Antibody mutations at the surface of a bacterial RNA-binding protein

The target was an RNA-binding protein, or possibly one domain of it, from a Planctomycetota bacterium. Its site combined a helical surface with neighboring loops.

Target sequence: MAGSNEISRRDGLTLAQAVKAAGLAETGGQGKFIIREGQIRVNGVPETKPGAQLKVGDRIAMDGEPEWIVTE

The binder was an antibody Fv, made of heavy chain (HC) and light chain (LC) variable domains.

Starting sequences: VH: EVQLVESGGGLVQPGGSLRLSCAASGFTSSLAEMHWVRQAPGKGLEWVAGIFLGSGSTYYADSVKGRFTISADTSKNTAYLQMNSLRAEDTAVYYCAREDGESGDAMAYWGQGTLVTVSS VL: DIQMTQSPSSLSASVGDRVTITCRASQDINNYLAWYQQKPGKAPKLLISWADSLQSGVPSRFSGSGSGTDFTLTISSLQPEDFATYYCQQDLELPLTFGQGTKVEIK

Folding the sequences together gives this model.
Amino acid sequence: MAGSNEISRRDGLTLAQAVKAAGLAETGGQGKFIIREGQIRVNGVPETKPGAQLKVGDRIAMDGEPEWIVTE
Amino acid sequence: EVQLVESGGGLVQPGGSLRLSCAASGFTSSLAEMHWVRQAPGKGLEWVAGIFLGSGSTYYADSVKGRFTISADTSKNTAYLQMNSLRAEDTAVYYCAREDGESGDAMAYWGQGTLVTVSS
Amino acid sequence: DIQMTQSPSSLSASVGDRVTITCRASQDINNYLAWYQQKPGKAPKLLISWADSLQSGVPSRFSGSGSGTDFTLTISSLQPEDFATYYCQQDLELPLTFGQGTKVEIK
């Protein structure tokens, strides 16, 4: 991926939005399913709620992929 | 043509058991969620259980947890709902429904429903 | 759990009327909202997913709007075949939850 592994929170960011923005899923539907299946970790812990609100500094990970960090 | 067909409903006494089946045909993707949704006579829709066909993970509504078990046999394209310790309030039409993982649309595919009556 | 509340519970309208049904979620569900139509004796039919995306084959008189917690289903010109009960459903997280339904009767 080009550039830094950062995703801006701006005025709100759900895990589903972040997963799509990071390219960890191709579509919103794919993102919803991989999160519900527990493939995405937030701060090292599986998060299964696609609507989970992310905070600045949260780290998003998936096996075999670079880690992403939520920024301002 | 895609199709979901439920079977296994019937009349059962309280405390009894039934096993519902949902046979799927015409689907080409294995990435899906299969769900059971029930509707008591004259009432609204209530989600009962779901299974993620990719991981095999299962989830249940609190009202059925510990009594019902959802499962799937992907070689037969069939999902099941094992219902134990049935109660009168479990009386409903039981629908199976499928949420396609590629589109992420909600439950776009439904069977015709199968009636479960729990009565002494 | 996310609670879904529909309004009204029932309504009567004439053919050609504009009908509006609202749905409120107990917490932010973004656009993870579906609308279903159910006719007596039949399975529910998905009309709209993602709050405003019309399913293939659904007449264009149906539309959805809203995001976050407040959602609306609109039928722009009610037809006799639109007699049914309509349900909203949040599709964000388990347990999936439905509104209580809105019965639409044709005068």

Numbering ran sequentially along each chain, and residues without an HC or LC label belong to the target. All structures and binding outcomes here were computed, and none was measured.

The site's helical portion included Gly28, Gly29, Gln30, Lys32, Phe33, Arg36 and Glu37, while the loops supplied Gly38, Thr48, Lys49, Pro50 and Gly51. In the starting model, HC Glu33, HC Glu99 and LC Asp91 formed salt bridges to Arg36, the latter two also reaching Lys32. Each variant was compared with the baseline, the best design up to that point.

HC S57R + LC D28N gave a large predicted gain and became the baseline. In CDR-H2, HC Ser57 had made no steady contact, whereas the longer arginine lay against Glu37 and hydrogen-bonded to its backbone. HC Tyr59 also gained a bond to the Arg36 backbone. LC position 28 made no lasting contact in either form, so the arginine was the likelier cause, although it was not tested alone.

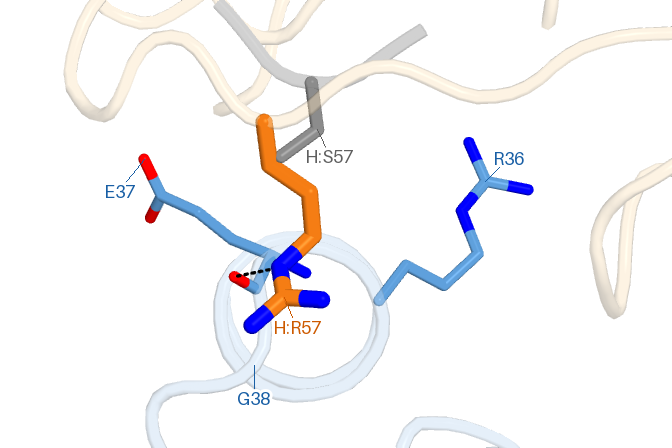
HC S57R beside Arg36, Glu37 and Gly38, with the old side chain gray, the new one orange and target residues blue. Throughout, dashed lines are the polar contacts of just the one model drawn; the text goes by what most predictions agree on, which may be fewer bonds.

LC E93D + L94F was predicted to destabilize the complex greatly. Both CDR-L3 positions kept their partners, Lys49 and Arg36 respectively. LC Asp93 added a hydrogen bond to the Gly51 backbone, and the backbone of LC Phe94 added one to Lys49. These contacts did not explain the loss.

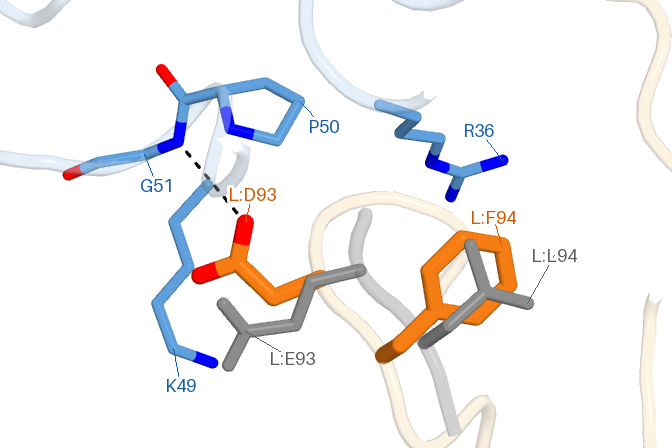
LC E93D + L94F with Arg36, Lys49, Pro50 and Gly51.

HC R57Y + LC L92V was computed to be strongly unfavorable. No reliable binding pose emerged, so only the old contacts offered clues. Tyrosine removed the arginine that bonded to the Glu37 backbone, and the shorter valine may have covered Pro50 and Gly51 less well than LC Leu92.

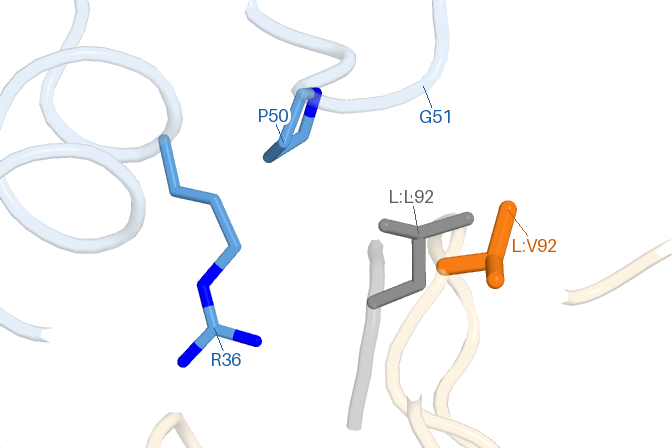
LC L92V, overlaid on the baseline pose, with Arg36, Pro50 and Gly51.

HC G101I + LC D91N brought a large predicted loss and left the pose uncertain. HC Gly101 in CDR-H3 had just grazed Gly29, Gln30 and Phe33, where isoleucine may have been too bulky. Asparagine kept the size of LC Asp91 but lacked the charge for its salt bridges.

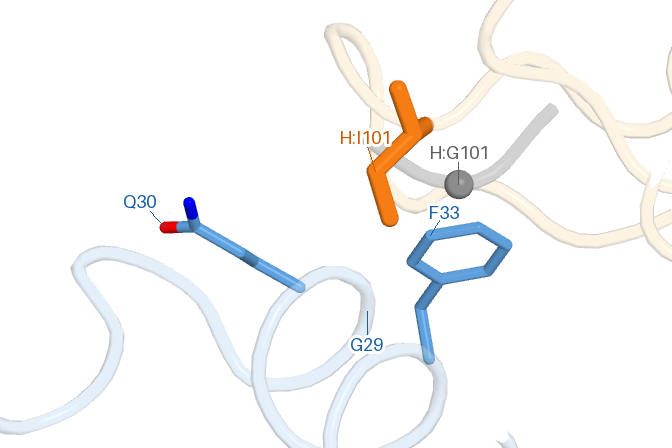
HC G101I with Gly29, Gln30 and Phe33.

For HC A32R + LC L92D, the prediction was a large loss, with no dependable pose. A long, charged side chain replaced HC Ala32 in CDR-H1, at the edge of Phe33. Aspartate replaced the leucine resting on Pro50 and Gly51, plausibly a poor match for that uncharged patch.

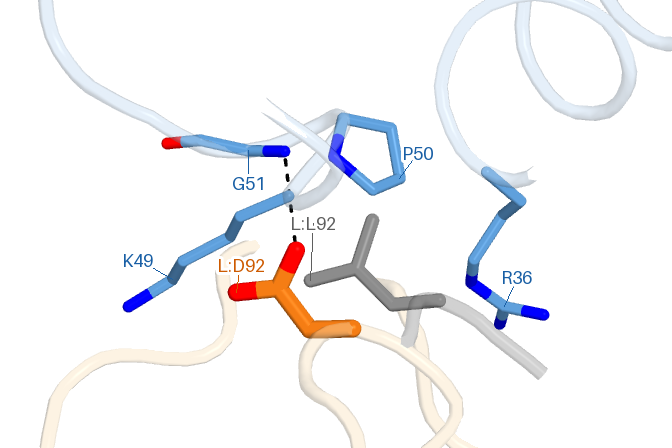
LC L92D with Arg36, Lys49, Pro50 and Gly51.

HC G54S + LC E93N was predicted to destabilize the complex. HC Ser54 turned a faint CDR-H2 contact with Glu37 into a hydrogen bond, and LC Asn93 stayed against Lys49 while bonding to the Gly51 backbone. Losing the negative charge beside Lys49 may have outweighed these additions.

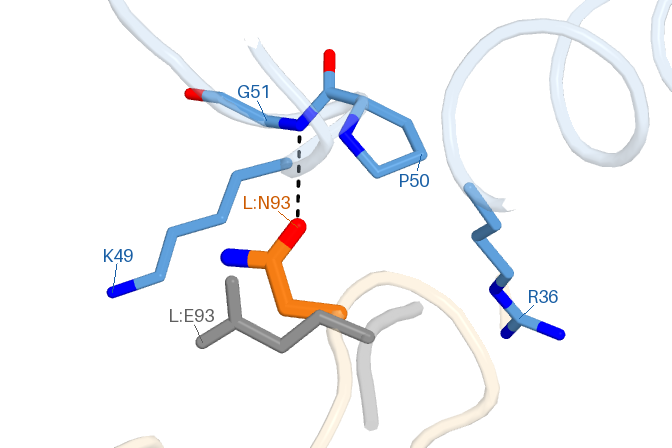
LC E93N with Arg36, Lys49, Pro50 and Gly51.

HC L31G + A32D was computed to be highly unfavorable. Both positions only brushed Phe33 before and after, so the contacts gave no explanation. A flexible glycine and a new charge might have disturbed CDR-H1 itself.

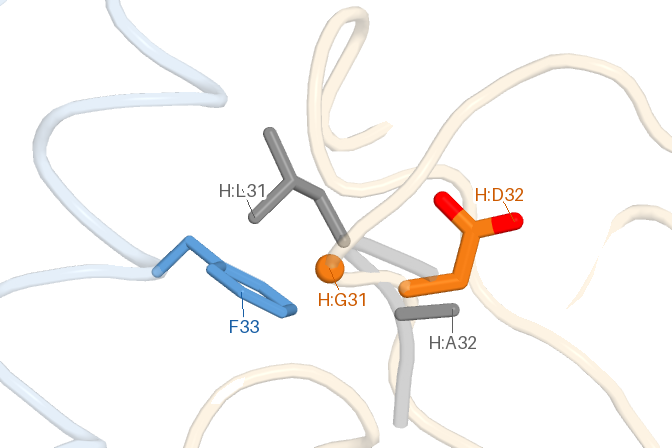
HC L31G + A32D with Phe33.

HC E33L + LC L96Y produced a large predicted loss, and the antibody could not be placed with confidence. HC Glu33 had rested on Phe33 and paired with Arg36, and leucine could not supply that salt bridge. Tyrosine also added bulk where LC Leu96 had lightly touched Arg36.

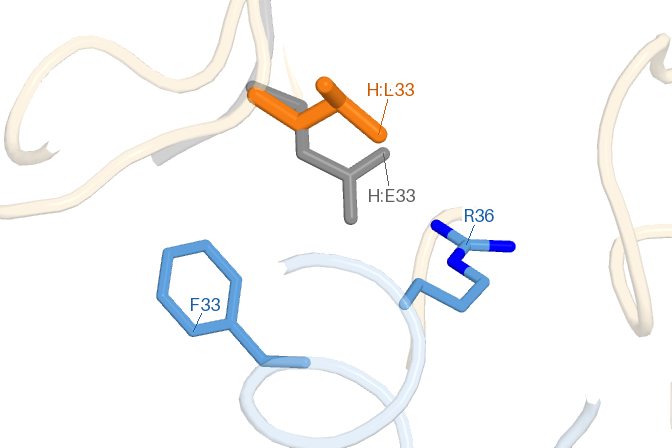
HC E33L, overlaid on the baseline pose, with Phe33 and Arg36.

HC F52G + E99Y + G101A was computed to be unfavorable. Glycine gave up the packing of HC Phe52 on Phe33, Arg36 and Glu37, although HC Ala101 now met Phe33. HC Tyr99 lay against Lys32 and bonded to the Gly29 backbone, but the glutamate's salt bridges were gone, as was the one between LC Asp91 and Arg36. The new contacts apparently could not compensate.

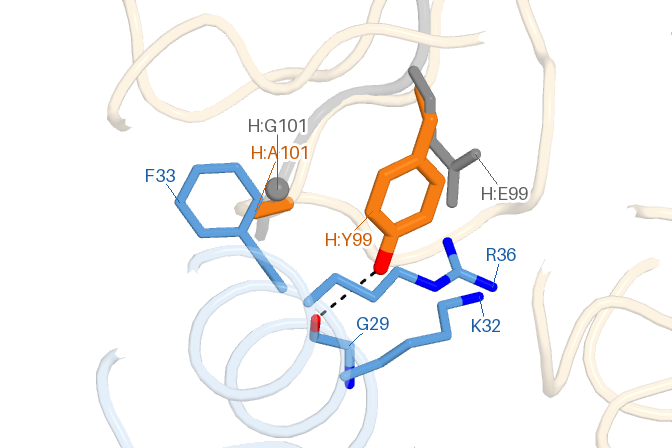
HC E99Y + G101A with Gly29, Lys32, Phe33 and Arg36.

With HC L31V + R57E + Y59L, the predicted loss was large and the pose unresolved. HC position 31 had been peripheral, but the other mutations removed side chains that bonded to the backbone of Glu37 and Arg36. The new glutamate may also have been repelled by Glu37.

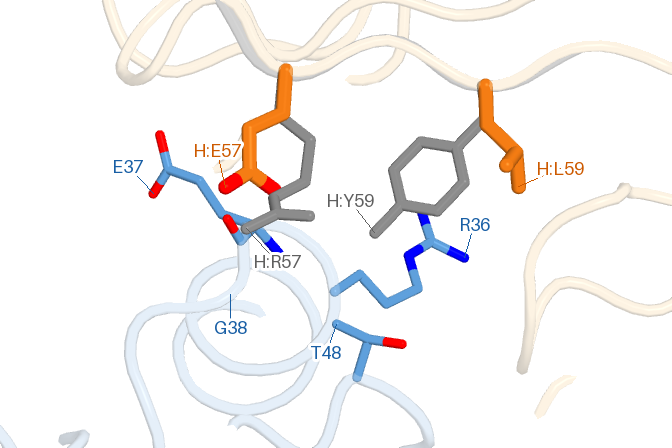
HC R57E + Y59L, overlaid on the baseline pose, with Arg36, Glu37, Gly38 and Thr48.

LC W50Y + D91Q was predicted to destabilize the complex severely, leaving no trustworthy pose. LC Trp50 in CDR-L2 had covered Gly28 and Gly29, whose lack of side chains leaves room for a broad ring. Tyrosine offered less surface, and glutamine removed the charge facing Lys32 and Arg36.

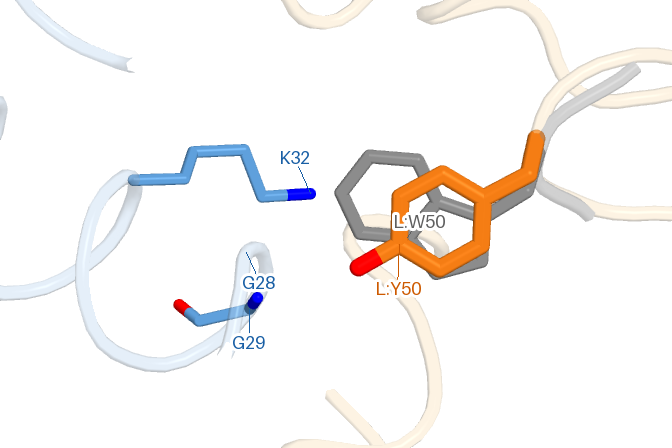
LC W50Y, overlaid on the baseline pose, with Gly28, Gly29 and Lys32.

HC L31K + G54S + LC L92Y gave a large predicted loss. The HC positions remained marginal contacts near Phe33 and Glu37, while LC Tyr92 extended the leucine's packing on Pro50 and Gly51 to Lys49. HC Glu102 gained a hydrogen bond to Gln30. Nothing in these contacts accounted for the result.

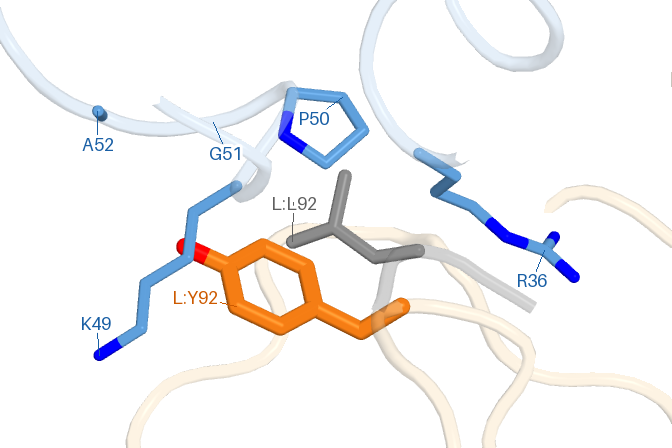
LC L92Y with Arg36, Lys49, Pro50, Gly51 and Ala52.

HC S55T + LC E93K + L94Q was computed to be very unfavorable, and its pose was unreliable. Threonine's extra methyl may have disturbed the hydrogen bonding of HC Ser55 to Glu37. Lysine brought a like charge toward Lys49, and polar glutamine replaced the leucine against Arg36.

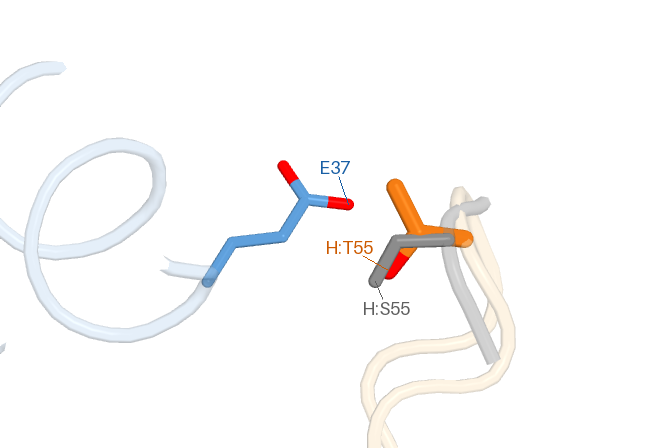
HC S55T, overlaid on the baseline pose, with Glu37.

HC L31K + G54S + LC L94F was predicted to stabilize the complex and became the baseline. HC Lys31 now packed against Phe33, presumably through its hydrocarbon stem, while HC Ser54 only grazed Glu37. LC Phe94 kept the contact with Arg36, LC Glu93 gained a salt bridge to Lys49, and HC Glu102 bonded to Gln30. The same HC pair had lost alongside LC L92Y, so the choice of LC mutation separated the two outcomes.

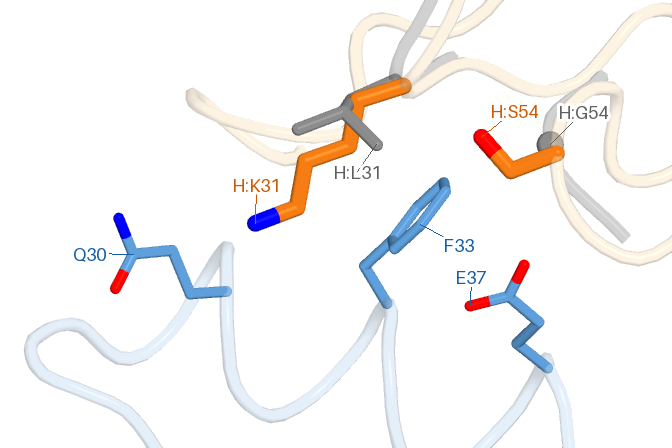
HC L31K + G54S with Gln30, Phe33 and Glu37.

HC F52V + LC E93D yielded a predicted gain and was carried forward. Unlike glycine, valine preserved packing on Phe33, Arg36 and Glu37, and its smaller size may have let neighbors settle, since HC Ser54 now bonded to Glu37. LC Asp93 stayed against Lys49 but exchanged the salt bridge for a bond to the Gly51 backbone. LC Asp93 and LC Phe94 had fared badly together earlier, so their value evidently depended on the accompanying HC residues.

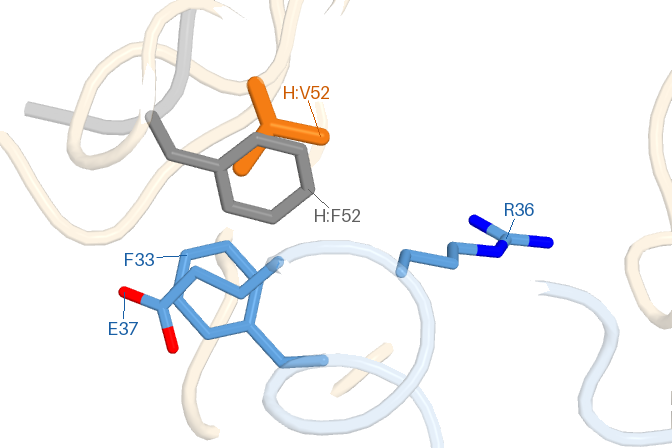
HC F52V with Phe33, Arg36 and Glu37.

LC D91E + F94Y led to a large predicted loss. The longer glutamate kept the salt bridge to Lys32 but lost the one to Arg36. LC Tyr94 still lay against Arg36, but its backbone no longer bonded to Lys49, and the backbone of HC Gly104 lost its bond to Lys32. This suggested that geometry mattered as well as charge.

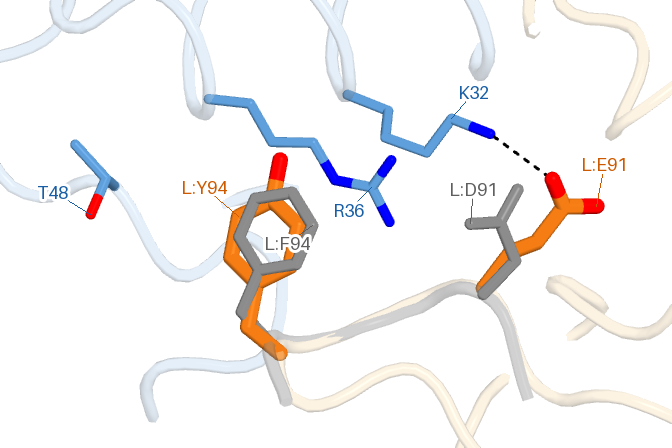
LC D91E + F94Y with Lys32, Arg36 and Thr48.

The best design carried HC L31K + F52V + G54S + S57R and LC D28N + E93D + L94F. It was a large predicted gain over the start, with a confidently modeled interface.

Final sequences: VH: EVQLVESGGGLVQPGGSLRLSCAASGFTSSKAEMHWVRQAPGKGLEWVAGIVLSSGRTYYADSVKGRFTISADTSKNTAYLQMNSLRAEDTAVYYCAREDGESGDAMAYWGQGTLVTVSS VL: DIQMTQSPSSLSASVGDRVTITCRASQNINNYLAWYQQKPGKAPKLLISWADSLQSGVPSRFSGSGSGTDFTLTISSLQPEDFATYYCQQDLDFPLTFGQGTKVEIK

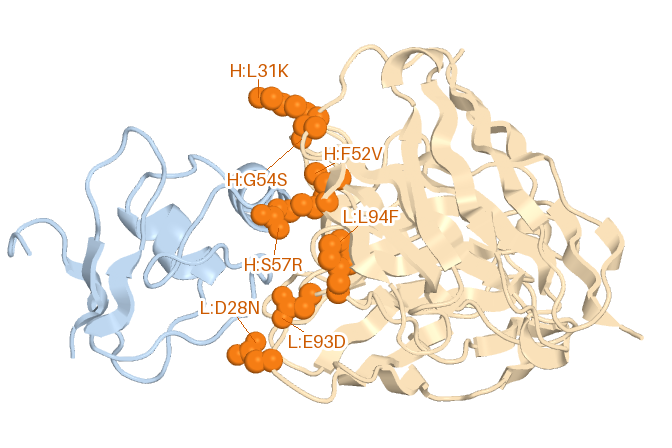
The final complex, with the target pale blue, the binder pale orange and side chains that differ from the start as orange spheres.

Overall, the predictions favored acidic side chains around Lys32 and Arg36, namely HC Glu33, HC Glu99 and specifically aspartate at LC 91. Near Glu37 they favored the small hydroxyls of HC Ser54 and HC Ser55, with HC Arg57 and HC Tyr59 reaching the target backbone. Packing came from HC Lys31 and HC Val52 on Phe33, LC Trp50 on Gly28 and Gly29, LC Leu92 on Pro50 and Gly51, and LC Phe94 on Arg36, with an acidic LC 93 beside Lys49.

The predictions disfavored variants that neutralized those acids, placed like charges near Glu37 or Lys49, charged HC 32, or replaced LC Leu92. Because mutations always came in groups, these preferences were inferences, and added contacts alone did not ensure a predicted gain.